# Mutating a nanobody against a Deinococcus SCP domain-containing protein

The target was an SCP domain-containing protein from Deinococcus, possibly a single domain of it: MTPTRVRLPLRPLVTGLLAAALGSAALAGGGTAPLNTAPQTTAPFGCRPGYVRPDFRALTAQLTQARALWARQRPASYTYDVNQIAAPVLFPGTRVTVSGGRVTRTTLAPGQEGTVNPALSARTMDARFNEMAATLKAQAKAPCPIVRQSFDPAYGYPTRFASGLGDEGIMDGFGEWTISNFTVN

The starting binder was this nanobody, numbered sequentially along the chain: QVQLQESGGGLVQPGGSLRLSCAASGFTISDYHMSWVRQAPGEGREWVSYISLSLGMTYYADSVKGRFTIARDNVKNTLYLLMDSLKSDDTAVYYCARLVNKEVRIFEESAVDVWGQGTQVTVSS

Folding the sequences together gives this model.
Amino acid sequence: MTPTRVRLPLRPLVTGLLAAALGSAALAGGGTAPLNTAPQTTAPFGCRPGYVRPDFRALTAQLTQARALWARQRPASYTYDVNQIAAPVLFPGTRVTVSGGRVTRTTLAPGQEGTVNPALSARTMDARFNEMAATLKAQAKAPCPIVRQSFDPAYGYPTRFASGLGDEGIMDGFGEWTISNFTVN
Amino acid sequence: QVQLQESGGGLVQPGGSLRLSCAASGFTISDYHMSWVRQAPGEGREWVSYISLSLGMTYYADSVKGRFTIARDNVKNTLYLLMDSLKSDDTAVYYCARLVNKEVRIFEESAVDVWGQGTQVTVSS
């Protein structure tokens, strides 16, 4: 006789995402907007139905181009808001101030509740680029990688990043962050 | 005012399909994490599906994986649940849910700040 209820143990999902060893301190979650690939396609072994492998050469080229734009456009001081999930845990939106190439302040974004987690949120854009590049390199070796990224067309800073695994058996282990309210100080 | 309104439920035979809609007003759905939750008669709530705020990362309960698809249409500000290969065990009231923007686990009632009124799905022969 066993109490076979699978309680969700308090295994920190945060640890699980970071333990994916993607080399990113940012929440390296995988993901796509569901492209609604409704027909099941044959995916690589162990991947979920409808899985399509990302084109990592294209992703790397996009990242490199955006980083070059950022290098030309970056202000000496700026502020942004970040929203993050390390599935299944949502984190409060956080306002990050960067000056002189370093984070100088992290606070809750307007209307948010809870406690700021600087280990997840306190990043310069250069740090985010470094972690995205490391994540792309690691994910290119994974069996069912999911990666999405987007960049600001005027400044080049990343606006969205998501990374994880499209393994049919994995219910957690993705992360996503989005950046908004970018302001030059 | 913030509202969620579900529609598209009904009676369907086993193996059939339905599309549920959840029209959002008073906020932009792509600014929030969203879920579908169902409750069968006499049972607790089951988190069926989830879609992330910006890039649309999705999750599905094991009971519906491969049969259900969550999607959103940002132009219509509407969340969908496309349900295929319906079984009698899928009979429930289906709720659209908007999740809070604070530190919570997404598969708990404390994660929901706005519930829809629900739409009934009945799968029977």
């Amino acid at each position: 006789m066993t109490p076979t209820r699978v309680r969700l143990p308090l295994r920190p999902l945060v640890t699980g995402l970071l333990a994916a060893a993607l080399g990113s301190a940012a929440l390296a979650g995988g993901g796509t907007a569901p492209l609604n690939t409704a027909p099941q396609t044959t995916a690589p072994f162990g991947c979920r139905p409808g899985y399509v492998r990302p084109d990592f050469r294209a992703l790397t080229a996009q990242l490199t181009q955006a980083r070059a734009l950022w290098a030309r456009q970056r202000p000496a001081s700026y502020t942004y808001d970040v929203n993050q999930i390390a599935a299944p845990v949502l984190f409060p939106g956080t306002r990050v101030t960067v000056s002189g190439g370093r984070v100088t302040r992290t606070t809750l974004a307007p209307g948010q509740e809870g406690t700021v987690n600087p280990a997840l949120s306190a990043r310069t854009m250069d740090a985010r680029f470094n972690e995205m590049a490391a994540t792309l390199k690691a994910q290119a070796k994974a069996p069912c990688p999911i990666v999405r990224q987007s960049f600001d067309p005027a400044y080049g800073y990343p606006t969205r990043f998501a990374s994880g695994l499209g393994d049919e058996g994995i219910m957690d282990g993705f992360g996503e962050w989005t950046i908004s309210n970018f302001t030059v100080n | 005012q913030v509202q969620l309104q579900e529609s598209g439920g009904g009676l369907v035979q086993p193996g059939g399909s339905l599309r549920l809609s959840c029209a959002a007003s008073g906020f932009t759905i792509s600014d929030y994490h969203m879920s579908w939750v169902r409750q069968a008669p006499g049972e607790g709530r089951e988190w069926v599906s989830y879609i992330s705020l910006s890039l649309g990362m999705t999750y599905y309960a094991d009971s519906v994986k491969g049969r259900f698809t969550i999607a959103r249409d940002n132009v219509k500000n509407t969340l969908y649940l496309l349900m295929d290969s319906l079984k009698s065990d899928d009979t429930a009231v289906y709720y659209c849910a908007r999740l809070v923007n604070k530190e919570v686990r997404i598969f708990e009632e404390s994660a929901v700040d706005v519930w829809g009124q629900g739409t009934q799905v009945t799968v029977s022969s």

All structures and outcomes described here were computed, not measured.

1. S54G, in CDR2, was predicted to leave the complex about as stable as with the starting design, which remained the running best. Ser54 had hydrogen-bonded to target Arg160, made a backbone hydrogen bond with Glu176 and rested against Thr178. Glycine, which has no side chain, only grazed Arg160 in a shifted pose. The contacts did not explain why these losses cost so little.

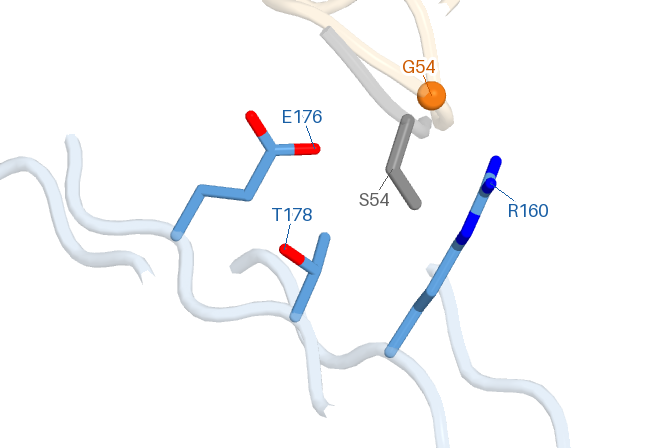
S54G, with the old side chain in gray, the new residue in orange and target Arg160, Glu176 and Thr178 in blue. Throughout, dashed lines are the polar contacts of just the one model drawn; the text follows the consensus of the predictions, so the two can differ.

2. In the S52K mutant, predicted recognition of the target was poorer than in the running best. Ser52 of CDR2 had formed a hydrogen bond with target Glu176, whereas the lysine mutant could not be placed reliably. A positive charge might seem a natural partner for glutamate, but lysine is much longer than serine and may not have fitted.

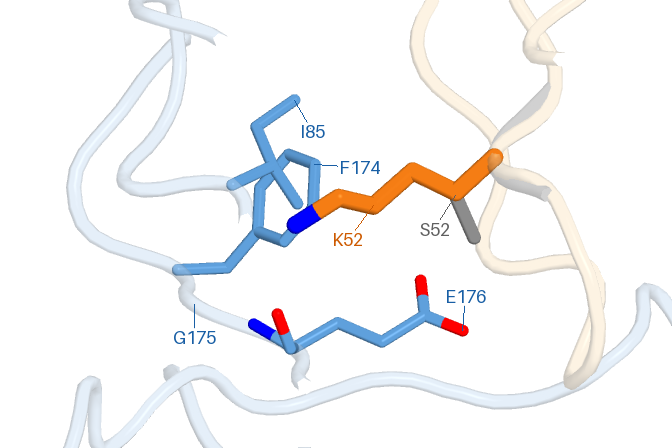
S52K laid onto the earlier design's pose, near target Ile85, Phe174 and Glu176.

3. E103R, in CDR3, decreased the predicted affinity relative to the running best. Glu103 had lain against target Phe91, and with arginine no trustworthy binding arrangement emerged. The mutation both reversed the charge and lengthened the side chain, so either change could have been responsible.

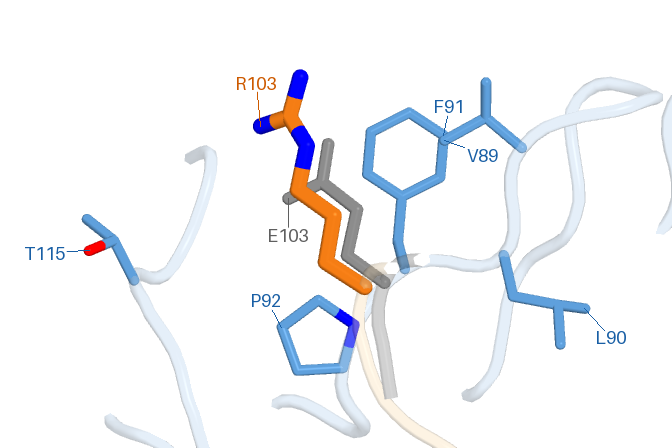
E103R beside target Leu90, Phe91 and Pro92.

4. F107Y was predicted to stabilize the complex, and this mutant became the running best. Phe107 of CDR3 had made no consistent contact, but Tyr107 settled against target Pro88, plausibly helped by the way aromatic rings stack on proline. The pose also moved: binder Tyr59 gained contact with target Phe174, while binder Leu55, Met57 and Ile106 lost contact with target Phe161, Ala162 and Ile85, respectively. The added hydroxyl showed no hydrogen bond to the target, so its role remained unclear.

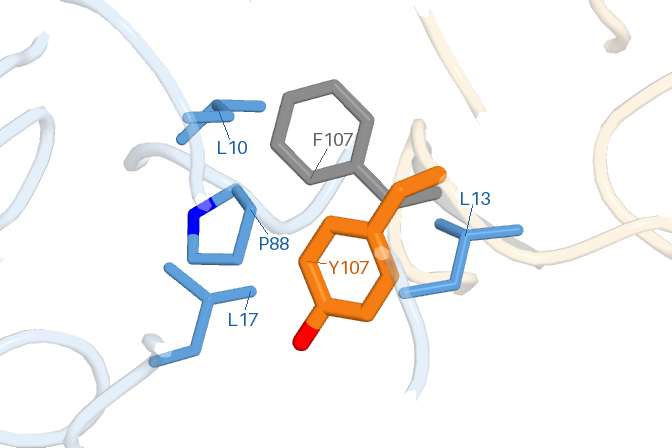
F107Y, with the old binder laid onto the new pose, near target Leu10, Leu13, Leu17 and Pro88.

5. In the Y107N mutant, modelled recognition was poorer than in the running best, so Tyr107 stayed. The binder shifted, and Asn107 touched target Val6 and Leu8 instead of Pro88. A small polar amide probably offered these nonpolar residues less than the tyrosine ring had offered the proline.

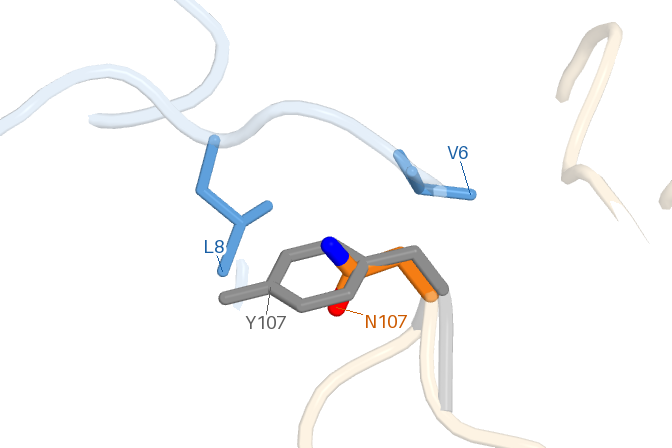
Y107N, with the old binder laid onto the new pose, beside target Val6 and Leu8.

6. I106Y roughly matched the running best in predicted affinity and was not carried forward. Both versions of this CDR3 residue made a backbone-to-backbone hydrogen bond with target Pro88 and nestled against Pro88, Leu90 and Met171. Tyrosine added a hydrogen bond to the Met171 backbone. In the altered pose, binder Tyr107 also reached target Met171, but binder Val104 lost its packing against target Leu90. The gains and the loss may have cancelled.

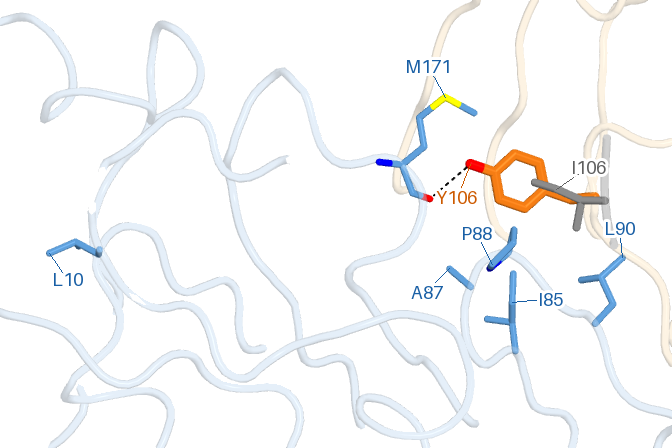
I106Y among target Ile85, Pro88, Leu90 and Met171.

7. L55K was predicted to destabilize the complex relative to the running best. Leu55 of CDR2 had sat against target Ala162 and Glu176, and the mutant yielded no dependable pose. Although Glu176 is negative, this patch also holds target Arg148 and Arg160, so replacing a hydrophobic side chain with another positive charge may have been unfavorable.

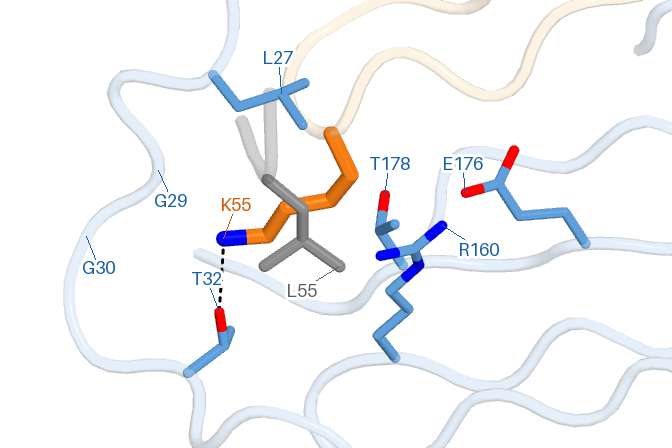
L55K near target Arg160, Glu176 and Thr178.

8. In the I106M mutant, predicted recognition was far poorer than in the running best. Ile106 had supplied a main-chain hydrogen bond to target Pro88 and contacts with Pro88, Leu90 and Met171; with methionine, the binder's placement became uncertain. Since the larger tyrosine had been tolerated, size alone was an unlikely cause. The site may prefer a branched or ring-shaped side chain to a flexible, unbranched one.

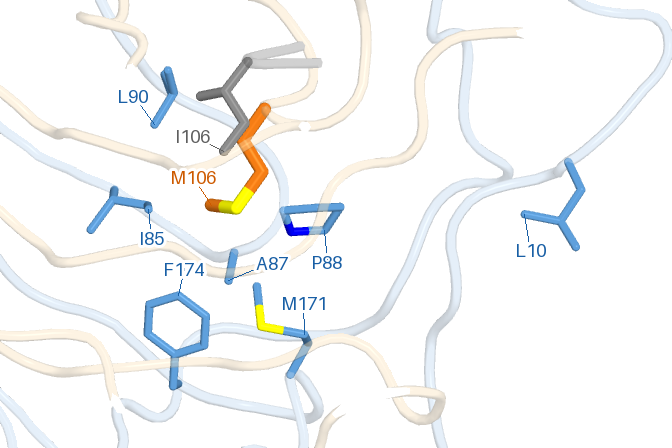
I106M with target Pro88, Leu90, Met171 and Phe174.

9. L55T gave about the same predicted affinity as the running best, so Leu55 was retained. Threonine kept leucine's contacts with target Ala162 and Glu176 and added one with Arg160. It also made backbone hydrogen bonds with Arg148 and Glu176 and a further hydrogen bond to Glu176. As the pose adjusted, binder Tyr107 met target Met171. The new polar interactions may only have compensated for the smaller hydrophobic surface.

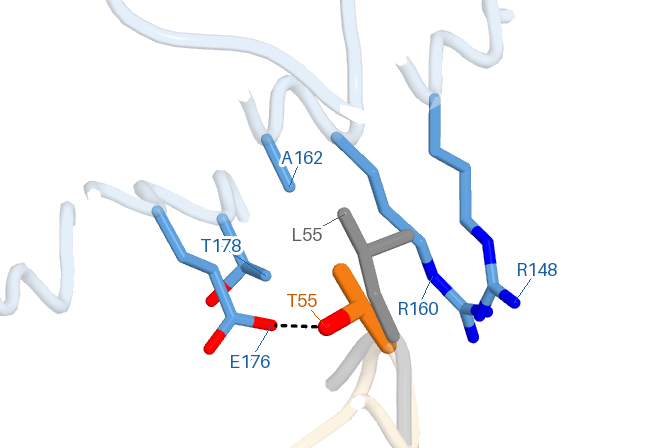
L55T, with the old binder laid onto the new pose, among target Arg148, Arg160, Ala162 and Glu176.

10. V104W, in CDR3, made the modelled complex less stable than that of the running best. The backbone-to-backbone hydrogen bond with target Leu90 survived, but valine's packing against that residue was lost. The binder moved, bringing its Thr58 into a hydrogen bond with target Arg48, while its Asn101 touched target Leu90 and bonded to the Phe91 backbone. Tryptophan was probably too bulky to sit where valine had, and the new contacts apparently did not make up for it.

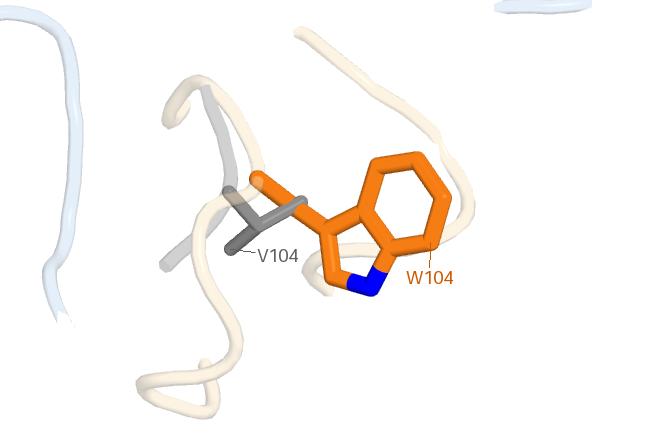
V104W, with no target residue close enough to be drawn.

11. In the H33E mutant, predicted recognition fell below that of the running best. This CDR1 position touched target Leu90 both before and after the mutation, but in the shifted pose Glu33 lay close to target Glu176. Repulsion between the two carboxylates was the likely penalty.

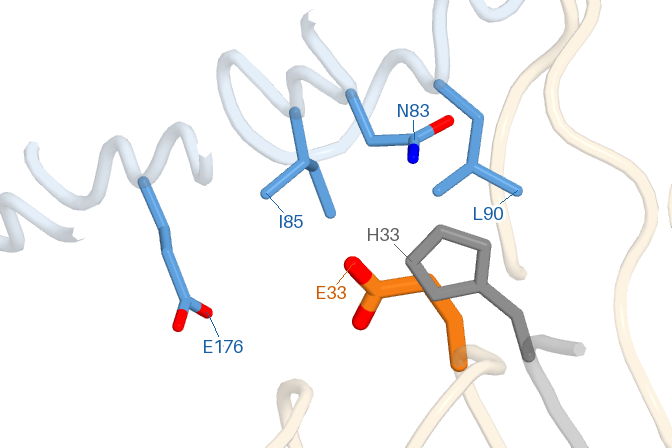
H33E near target Asn83, Ile85, Leu90 and Glu176.

12. L55F increased the predicted affinity and joined F107Y in the running best. Leucine had touched target Ala162 and Glu176, whereas phenylalanine spread across Arg148, Gln149, Arg160, Phe161 and Ala162 and made a backbone hydrogen bond with Glu176. In the new pose, binder Leu53 reached target Asn83, and binder Ser54 gained packing and a backbone hydrogen bond with target Arg160. A broad ring probably suited these strands because arginine side chains can lie against an aromatic face.

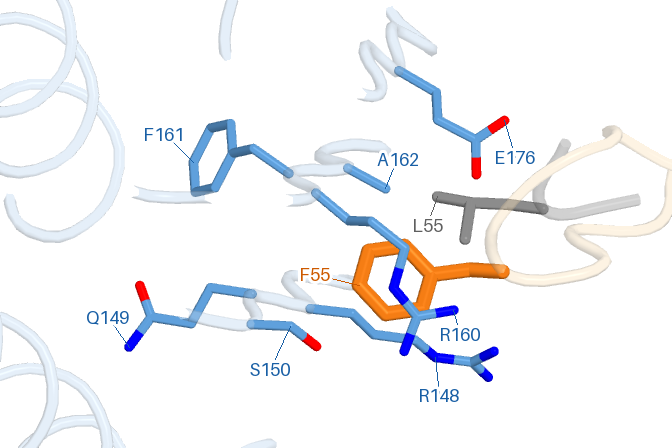
L55F among target Arg148, Gln149, Arg160, Phe161 and Ala162.

13. S54G, made this time in the L55F/F107Y background, was predicted to stabilize the complex and was kept in the running best. Ser54 had pressed against target Arg160, Glu176 and Thr178, with a hydrogen bond to Thr178 and a backbone hydrogen bond with Arg160. Gly54 retained only the Arg160 bond and added a backbone hydrogen bond with Glu176. Glycine may have let the loop fit more closely beside Phe55. The same mutation had been neutral in mutant 1, so its predicted value depended on the rest of the binder.

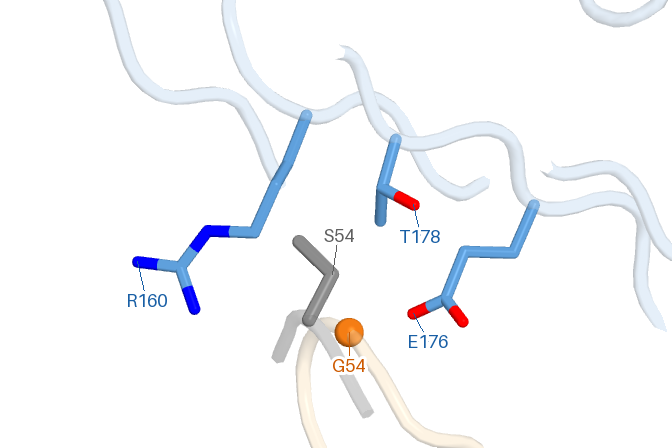
S54G beside target Arg160, Glu176 and Thr178.

14. In the F55L mutant, predicted recognition was far poorer than in the running best. Leucine still touched target Arg148 and Arg160, but lost Gln149, Phe161 and Ala162, along with the backbone hydrogen bonds to Arg148 and Glu176. As the pose changed, hydrogen bonds from binder His33 to target Asn83 and from binder Gly54 to target Glu176 also disappeared. This suggested that the ring helped to position other parts of the interface.

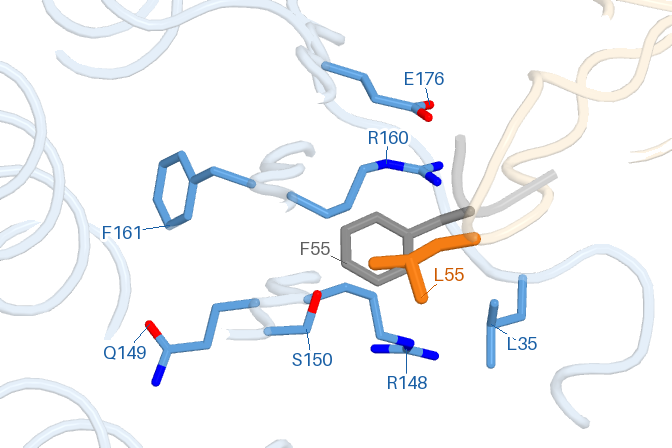
F55L with target Arg148, Gln149, Arg160, Phe161 and Glu176.

15. M57G sharply decreased the predicted affinity relative to the running best. Met57 of CDR2 had covered a hydrophobic patch formed by target Ile146, Ala162 and Phe174, and without its side chain no convincing pose was found. Glycine probably left that patch uncovered and may also have loosened the loop.

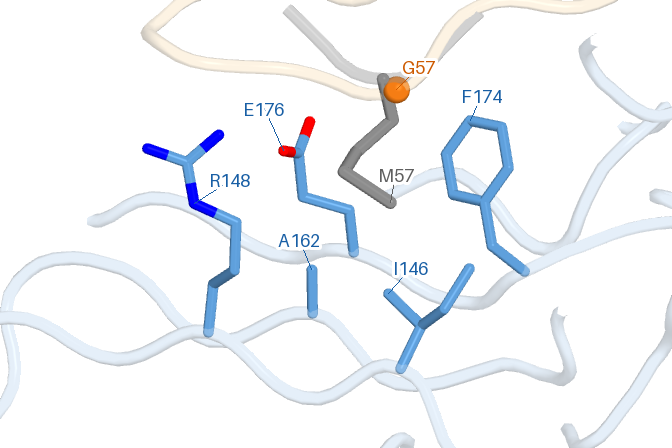
M57G laid onto the earlier design's pose, near target Ile146, Ala162 and Phe174.

16. F55V was predicted to destabilize the complex greatly compared with the running best. Valine contacted target Arg148, Arg160 and Glu176, but lacked phenylalanine's backbone hydrogen bonds and its reach to Gln149, Phe161 and Ala162. Binder His33 and Gly54 again lost their bonds to target Asn83 and Glu176. The displaced binder gained a contact between its Met57 and target Arg148, and a hydrogen bond from its framework Lys65 to the target Glu168 backbone. As with leucine, hydrophobicity alone seemed no substitute for the ring.

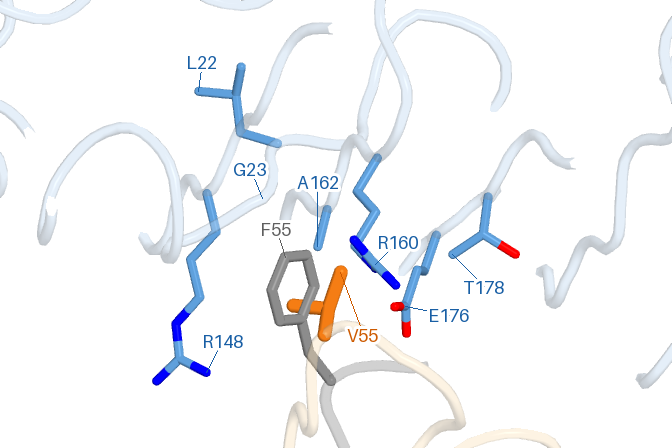
F55V near target Arg148, Arg160, Ala162 and Glu176.

17. In the S52Y mutant, computed recognition was far poorer than in the running best. Ser52 had hydrogen-bonded to target Glu176, and although tyrosine also carries a hydroxyl, the mutant had no well-defined position on the target. Together with S52K, this pointed to a site with little room for a large side chain.

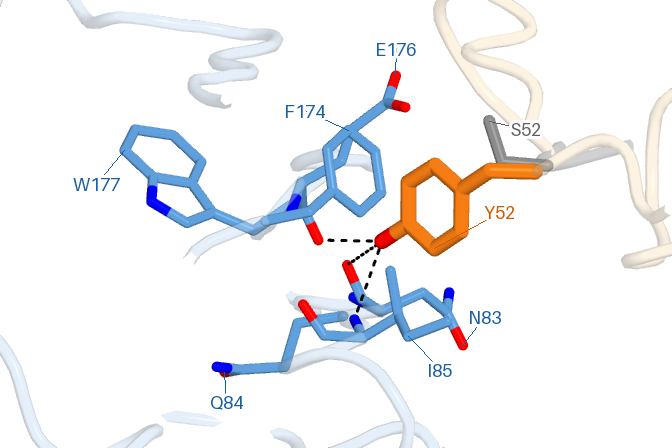
S52Y among target Asn83, Ile85, Phe174 and Glu176.

18. L53Y, in CDR2, lowered the predicted affinity relative to the running best. Tyrosine preserved leucine's contact with target Thr178 and added both packing and a hydrogen bond with Asn83. However, the pose shifted, and binder Gly54 lost its backbone hydrogen bond with target Glu176. The local gains may have come at the expense of the neighboring backbone's fit.

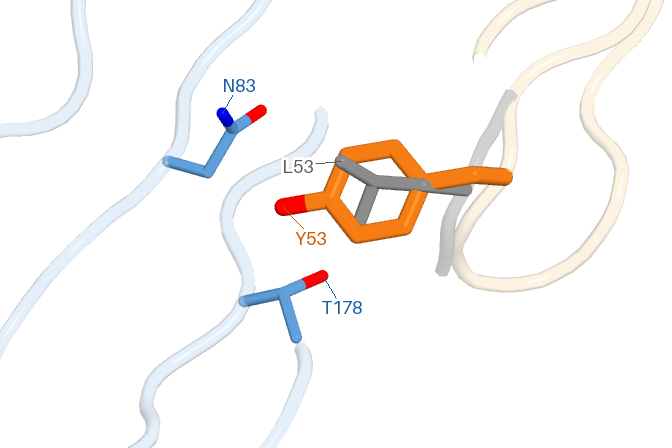
L53Y beside target Asn83 and Thr178.

The best design overall was mutant 13, which carried S54G/L55F/F107Y. It had a confidently modelled interface and was predicted to bind far better than the starting nanobody.

Its sequence was: QVQLQESGGGLVQPGGSLRLSCAASGFTISDYHMSWVRQAPGEGREWVSYISLGFGMTYYADSVKGRFTIARDNVKNTLYLLMDSLKSDDTAVYYCARLVNKEVRIYEESAVDVWGQGTQVTVSS

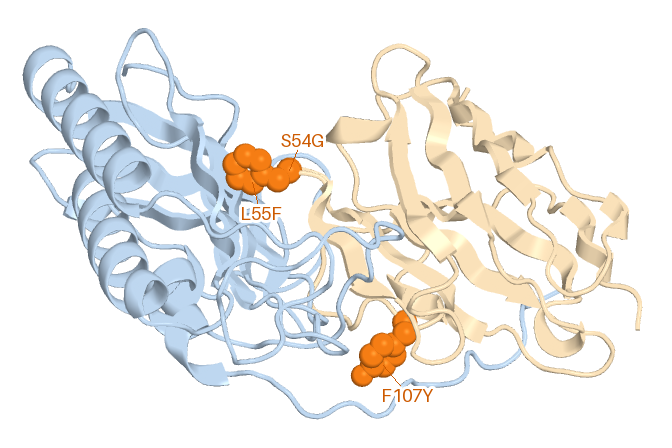
The whole final complex, with the target in pale blue, the binder in pale orange and the side chains changed by S54G/L55F/F107Y as orange spheres.

Against the target's strands, the predictions favored a CDR2 that combined small residues with substantial hydrophobic ones. They preferred an aromatic ring at binder position 55, lying across target Arg148, Arg160 and their neighbors, and glycine at 54 once Phe55 and Tyr107 were present. They also favored keeping the small Ser52 bonded to target Glu176, Leu53 against target Thr178, and Met57 over target Ile146, Ala162 and Phe174.

Along the target loop containing Pro88 and Leu90, the favored CDR3 made backbone hydrogen bonds through positions 104 and 106. It had a compact valine at 104, isoleucine at 106 (with tyrosine about equal) and tyrosine at 107 against target Pro88.

The predictions disfavored bulky replacements at binder positions 52, 53 and 104, lysine or a smaller aliphatic residue at 55, glycine at 57, methionine at 106 and asparagine at 107. They also argued against arginine at 103 and against a negative charge at 33, close to target Glu176.